A phenylalanine sits on a loop at this binding site, offering an aromatic ring next to strands that mix hydrophobic and small polar residues. The target is a FimD/PapC C-terminal domain-containing protein from Pseudomonas, possibly a single domain of it, and the binder is a nanobody.

Target: MRAEFNTRIGVRALVTLLQPDGNPVPFGSSVERADGKGGSIVGDDGQVYLAGLPPTGDLAVRWGAGTRQACRARYQLPTNSGKTVSYVNAECQ

Starting nanobody: QVKLQESGGGLVQPGGSLRLSCASSVPISIFYMFGWYRQAPGKQRELVAGISAKGYTHYADSVKGRFTISRDDAKNTVFLQMNSLTTEDTAVYYCNAWRFTEDGPNQYWGQGTQVTVSS

Predicted structure:
């Protein structure tokens, strides 16, 4: 029994990045893990695919050359049983 | 092996037009995102335009209304139509694509095509 607890180290995720006003982070924004272990790009609706994620962490997001075209998000992966991809929202500010 | 090859660059007068193509050695349906980037001498590479698998597009402010990104899955090709060109558009243009596999997100780059806008 039980130790089918979900081990979440290294998880694949679809993270939805939302700005403080509730709008998604812009399509095409670059995303880098703060731990330096990978990057991705924001697609439709603020969504970004990531893999190898620890249970919590930070993402650095940029959508232009200016400092005002950037934000940071902290994510927290849910405790899922049996799922291969986690879906989570994170506010990017 | 994924290979992306840009074409359609060249010399054009200000106010002119060019159409860039990015041909893929594999079906482009496997990618969830495409982008055109450019890099002028001494400057950092910047995203010019992007298109998702769903067809949603994004443009840098400097090109909105002048450039149009599109895709043709039957031809395995992504296009960048560039109208009303100015000397500020002179750069090497690169095609970029993203795929999500079990190992995570991966990106691919073409070799680049030169666009020169001058009188």
């Amino acid at each position: 029994m039980r130790a089918e607890f979900n081990t979440r180290i290294g998880v694949r995720a679809l993270v939805t990045l939302l700005q403080p006003d509730g709008n998604p982070v812009p399509f095409g924004s670059s995303v880098e893990r703060a731990d330096g272990k990978g990057g991705s790009i924001v697609g439709d609706d603020g969504q970004v695919y990531l893999a190898g994620l620890p249970p919590t962490g930070d993402l650095a997001v940029r959508w232009g050359a200016g400092t005002r075209q950037a934000c940071r998000a902290r994510y927290q992966l849910p405790t899922n049983s049996g799922k291969t991809v986690s879906y989570v929202n994170a506010e990017c500010q | 092996q994924v290979k992306l090859q840009e074409s359609g660059g060249g010399l054009v007068q200000p106010g002119g037009s060019l159409r860039l193509s990015c041909a893929s050695s594999v079906p482009i349906s496997i990618f969830y995102m495409f982008g055109w980037y450019r890099q002028a001498p001494g400057k950092q590479r910047e995203l010019v335009a992007g298109i998702s698998a769903k067809g949603y597009t994004h443009y840098a402010d400097s090109v909105k209304g002048r450039f149009t990104i599109s895709r043709d899955d039957a031809k395995n090709t992504v296009f960048l139509q560039m109208n009303s060109l100015t000397t500020e558009d002179t750069a090497v243009y690169y095609c970029n694509a993203w795929r999500f596999t079990e190992d995570g997100p991966n990106q691919y780059w073409g070799q680049g095509t030169q666009v020169t806008v001058s009188s």

All structures and outcomes here are computed, and none has been checked by experiment. Residues are numbered sequentially along each chain, without an antibody numbering scheme.

That phenylalanine, target F27, initially touches binder M33 in CDR1 and S52 and H58 in CDR2. Binder CDR2 also meets target D44, while Y32 in CDR1 rests on target Y49. In CDR3, binder W98 covers target S40 and I41, F100 meets target R12 and Y49, and P105 lies against target S40 and L50. Each trial modifies the reference, the best design so far.

Trial 1 makes F100V in CDR3, and the result is expected to be a much weaker binder. The ring that lay against target R12 and Y49 gives way to a short branched group, and no reliable binding arrangement emerges. The starting design may depend on that ring's reach.

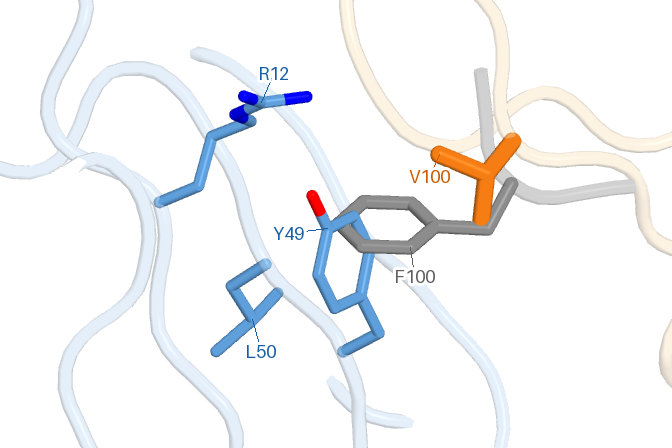
F100V beside target R12, Y49 and L50, with the old side chain gray, the new one orange and target residues blue. Dashes in these pictures mark polar contacts in a single prediction; some don't hold up in repeat predictions, and the text doesn't count them.

Trial 2 combines Y32R and S52H, and a much weaker binder is again expected. Binder Y32 had packed on target Y49, while S52 touched target F27 and hydrogen-bonded to D44. The variant cannot be placed with confidence, so we cannot tell whether the new charge or the added bulk is at fault.

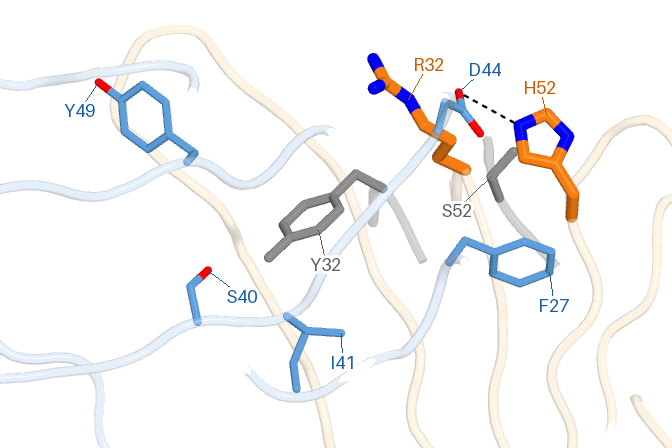
S52H and Y32R near target F27, S40, I41, D44 and Y49.

Trial 3 pairs I51L in CDR2 with P105I in CDR3, giving what is expected to be a far weaker binder. Binder I51 only grazed target F27, whereas P105 lay on target S40 and L50. The placement is again uncertain, and neither change can be blamed alone.

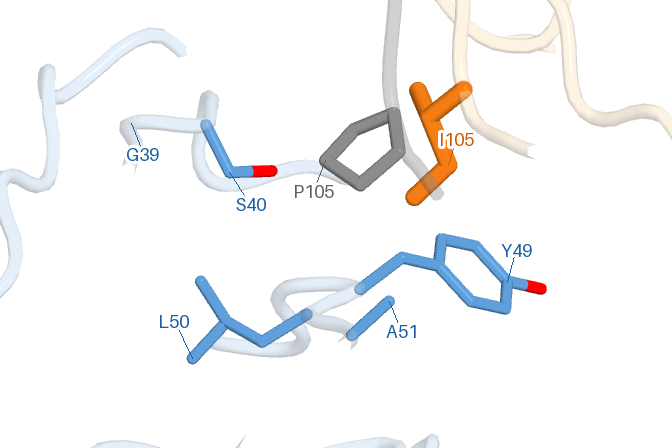
P105I laid onto the earlier design's pose, near target S40, Y49 and L50.

Trial 4 makes P105V alone. It is expected to be a stronger binder and becomes the reference. Valine keeps the contact with target L50 and trades S40 for Y49, while binder Y32 gains a hydrogen bond to target S40. A compact hydrophobic group, free of proline's backbone constraint, probably settles better here.

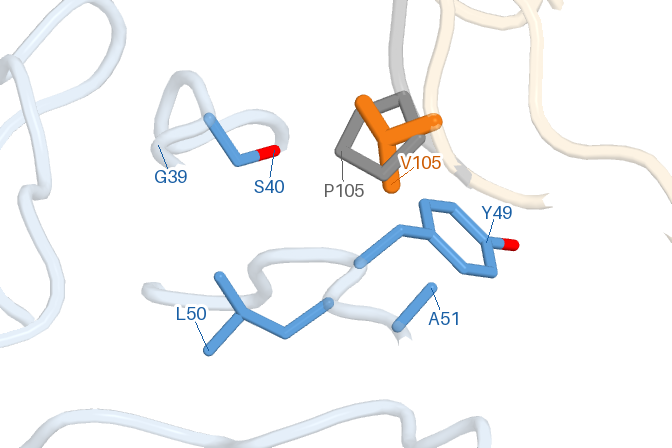
P105V among target G39, S40, Y49, L50 and A51.

With T101A and G104D in CDR3, trial 5 is expected to be a weaker binder. Binder position 101 keeps its backbone hydrogen bond to target R12, and position 104 still just brushes target A51. The contacts do not explain the loss.

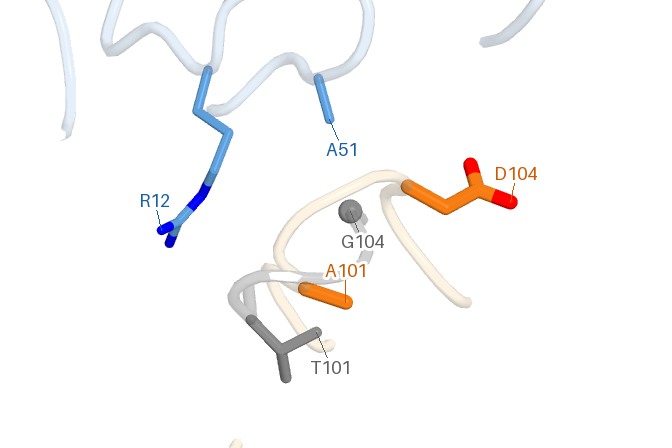
T101A and G104D with target R12 and A51.

Trial 6 introduces M33V and Y56R, and this design, expected to be a stronger binder, takes over as the reference. Valine covers target F27 and I41 as methionine did, and binder Y32 now reaches I41 too. Arginine keeps the tyrosine's packing on target D44 and adds a salt bridge to D45. A positive charge suits this acidic pair, though the gain could come from either change.

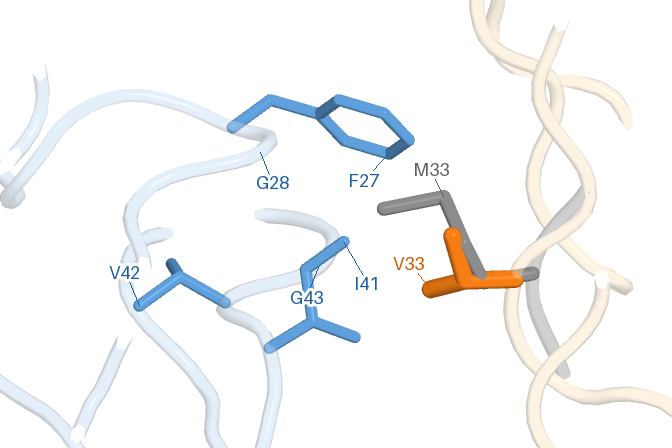
M33V near target F27, G28 and I41.

Trial 7 combines F100V and V105S, for what is expected to be a much weaker binder. Binder position 100 keeps target Y49 but loses R12 and V85, which the ring reaches in the reference. Serine at 105 exchanges packing on target Y49 and L50 for a hydrogen bond to S40. That bond, and another from binder Y32 to the target I41 backbone, apparently cannot repay the lost packing.

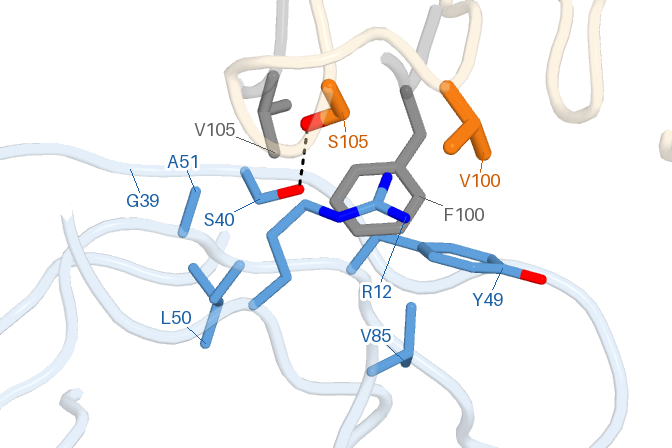
V105S and F100V near target R12, S40, Y49, L50 and V85.

A much weaker binder is also expected from trial 8, V33A with V105F. Alanine keeps target F27 but no longer reaches I41, and the ring at 105 lies on target S40 and I41 instead of Y49 and L50. Binder Y32 loses its contacts with target S40 and I41, gaining G43. One side chain may be too small and the other too large.

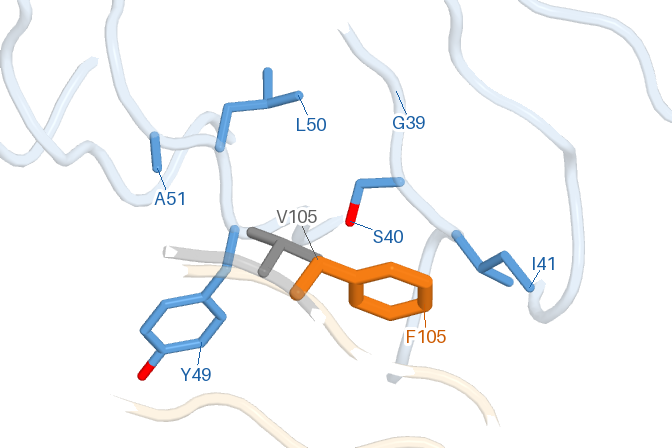
V105F near target S40, I41, Y49 and L50.

Trial 9, V105Q, is expected to be a far weaker binder. Glutamine finds no stable contact where valine met target Y49 and L50. The nanobody shifts, parting binder Y32 from target I41 and binder R56 from target D45. This lone change suggests that a long polar side chain suits the hydrophobic spot poorly.

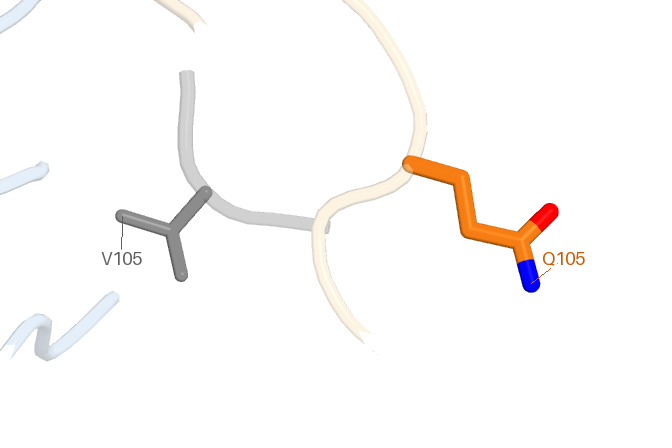
V105Q with the old binder laid onto the new pose, and no target residue close enough to draw.

Trial 10 makes R56M and V105R, and the expectation is a much weaker binder. Methionine leaves the target's acidic pair for F27, and arginine at 105, like glutamine, holds nothing steadily. The nanobody moves again, and despite some new contacts, binder Y32 loses target S40 and I41 while F100 loses target R12.

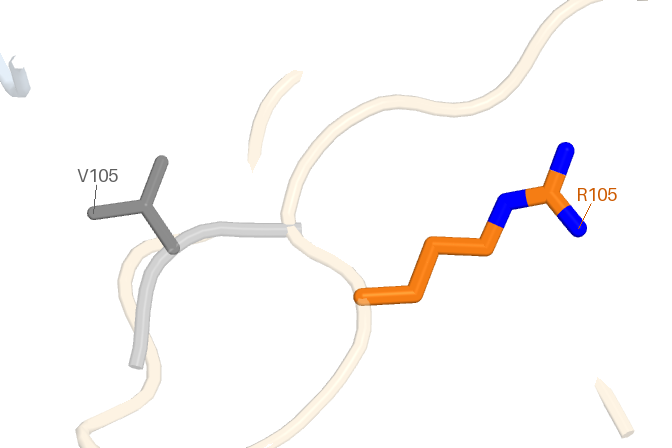
V105R with the old binder laid onto the new pose, and no target residue near enough to show.

Trial 11 brings Y32W and R99L. Expected to be a stronger binder, it becomes the reference. Tryptophan retains packing on target I41 and Y49, and hydrogen-bonds to the I41 backbone in place of S40. Its broad ring and NH donor plausibly suit this strand surface. Binder position 99 in CDR3 has no stable target contact before or after, but an indirect contribution remains possible.

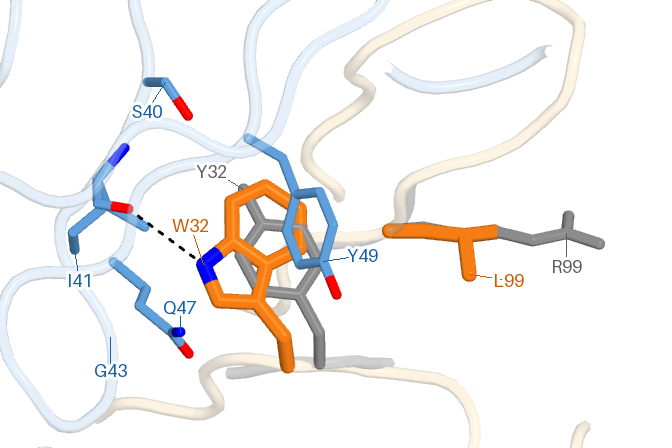
Y32W and R99L with target S40, I41, G43, Q47 and Y49.

Trial 12, G50M with F100Q, is expected to yield a weaker binder. Methionine in CDR2 packs on target F27, G28 and I41, where glycine scarcely met F27. Glutamine keeps target Y49 but loses R12 and V85, and binder R56 leaves target D44 and D45 for F27. Added contacts in one place can evidently come with losses elsewhere.

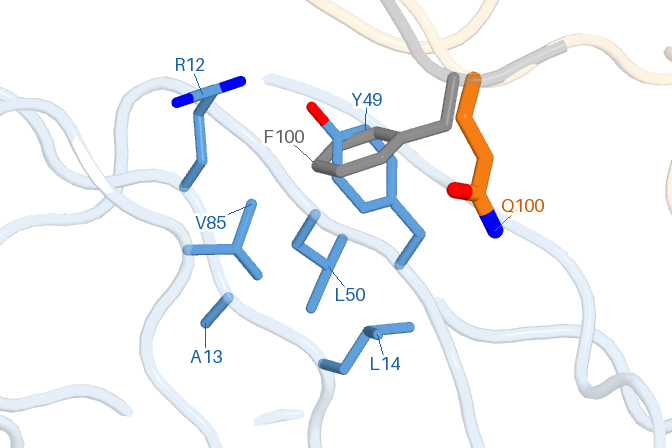
F100Q near target R12, Y49, L50 and V85.

Trial 13 joins T57P in CDR2 to F100V, and the pair is expected to make a stronger binder, which becomes the reference. Proline gives up threonine's faint touch on target F27, and valine keeps only target Y49. Binder W32 stops packing on target I41 but spreads onto L14, G43 and Q47. F100V appeared in two unfavorable trials, so context matters: the tryptophan may now compensate for the smaller side chain, or proline may steady CDR2.

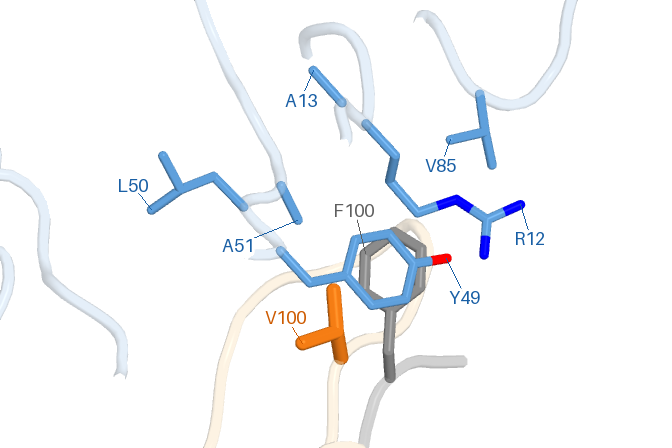
F100V among target R12, Y49, L50 and V85.

Trial 14 makes A53D and E102D, with expected binding about unchanged, so the reference stays. In CDR3, binder position 102 goes from packing on target R12 to a salt bridge with it, and also contacts target R8 and V11. Binder position 53, previously without a steady contact, now puts a negative charge near target D44. Attraction and repulsion may cancel.

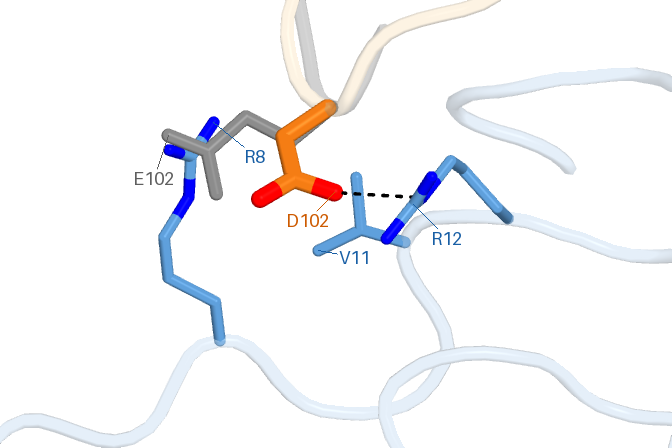
E102D with target R8, V11 and R12.

Trial 15, R56N, is expected to bind about as well as the reference and is not kept. Asparagine loses the salt bridge to target D45, but still packs on D44 and adds a hydrogen bond to it. A neutral donor seems able to replace the positive charge.

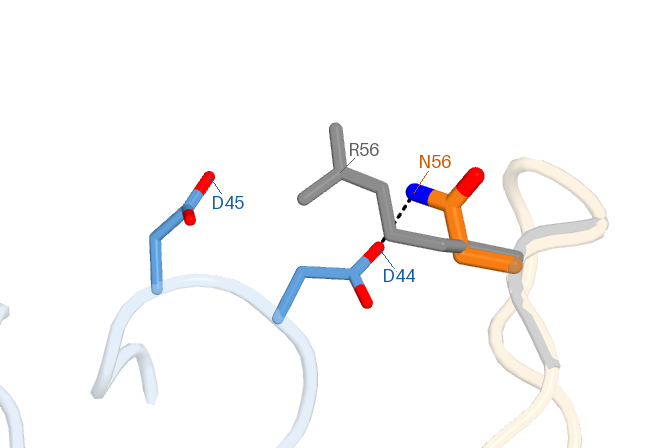
R56N beside target D44 and D45.

Trial 16 combines G104V and V105T, and the expected binding is again similar, leaving the reference in place. Binder position 104 still only skims target A51. Threonine keeps target L50 and swaps valine's current packing on S40 for a hydrogen bond to the G39 backbone. Its valine-like shape probably explains why this polar residue is tolerated.

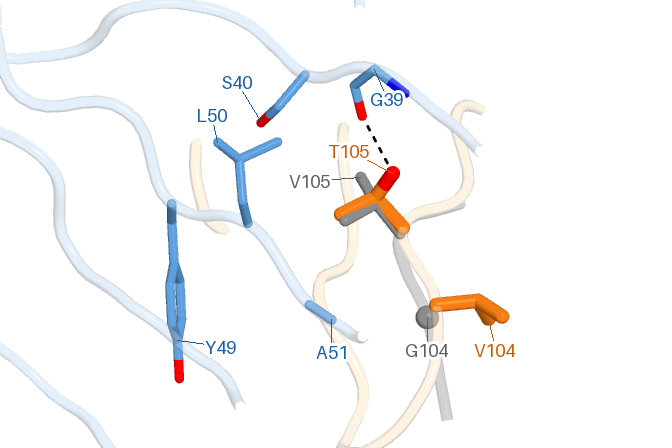
V105T and G104V near target G39, S40, L50 and A51.

The best design comes from trial 13 and carries Y32W, M33V, Y56R, T57P, R99L, F100V and P105V. Its interface is predicted with confidence, and it is expected to be a much stronger binder than the start.

Final nanobody: QVKLQESGGGLVQPGGSLRLSCASSVPISIFWVFGWYRQAPGKQRELVAGISAKGRPHYADSVKGRFTISRDDAKNTVFLQMNSLTTEDTAVYYCNAWLVTEDGVNQYWGQGTQVTVSS

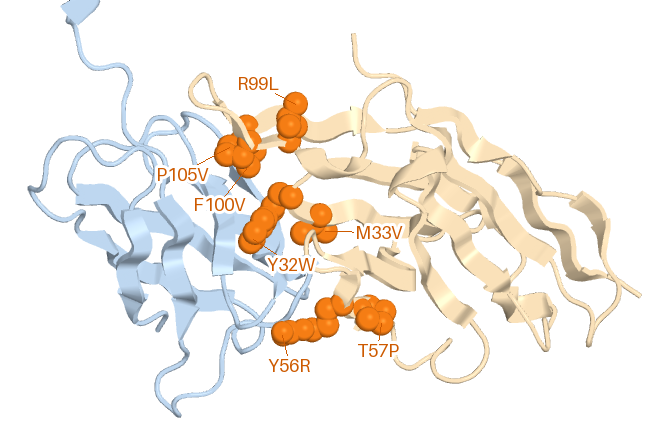
The final complex, with the target pale blue, the binder pale orange and side chains that differ from the start as orange spheres.

For this target, the predictions favor a broad aromatic at binder position 32, lying across target L14, G43 and Q47 to Y49 and hydrogen-bonding to the I41 backbone. Beside it, binder V33 covers target F27 and I41, and W98 covers target S40 and I41. Binder position 105 does best with a small branched residue against target L50, valine or perhaps threonine. Position 100 supplies hydrophobic contact with target Y49, with valine favored only in the design that also has W32, P57 and L99.

At the target's acidic loop edge, the predictions favor hydrogen-bond donors: binder S52 and H58 toward target D44, and arginine or asparagine at 56. They argue against long polar side chains at binder position 105 and, less firmly, against a bulky ring there, negative charge beside target D44, or giving up packing on the strands for a single hydrogen bond.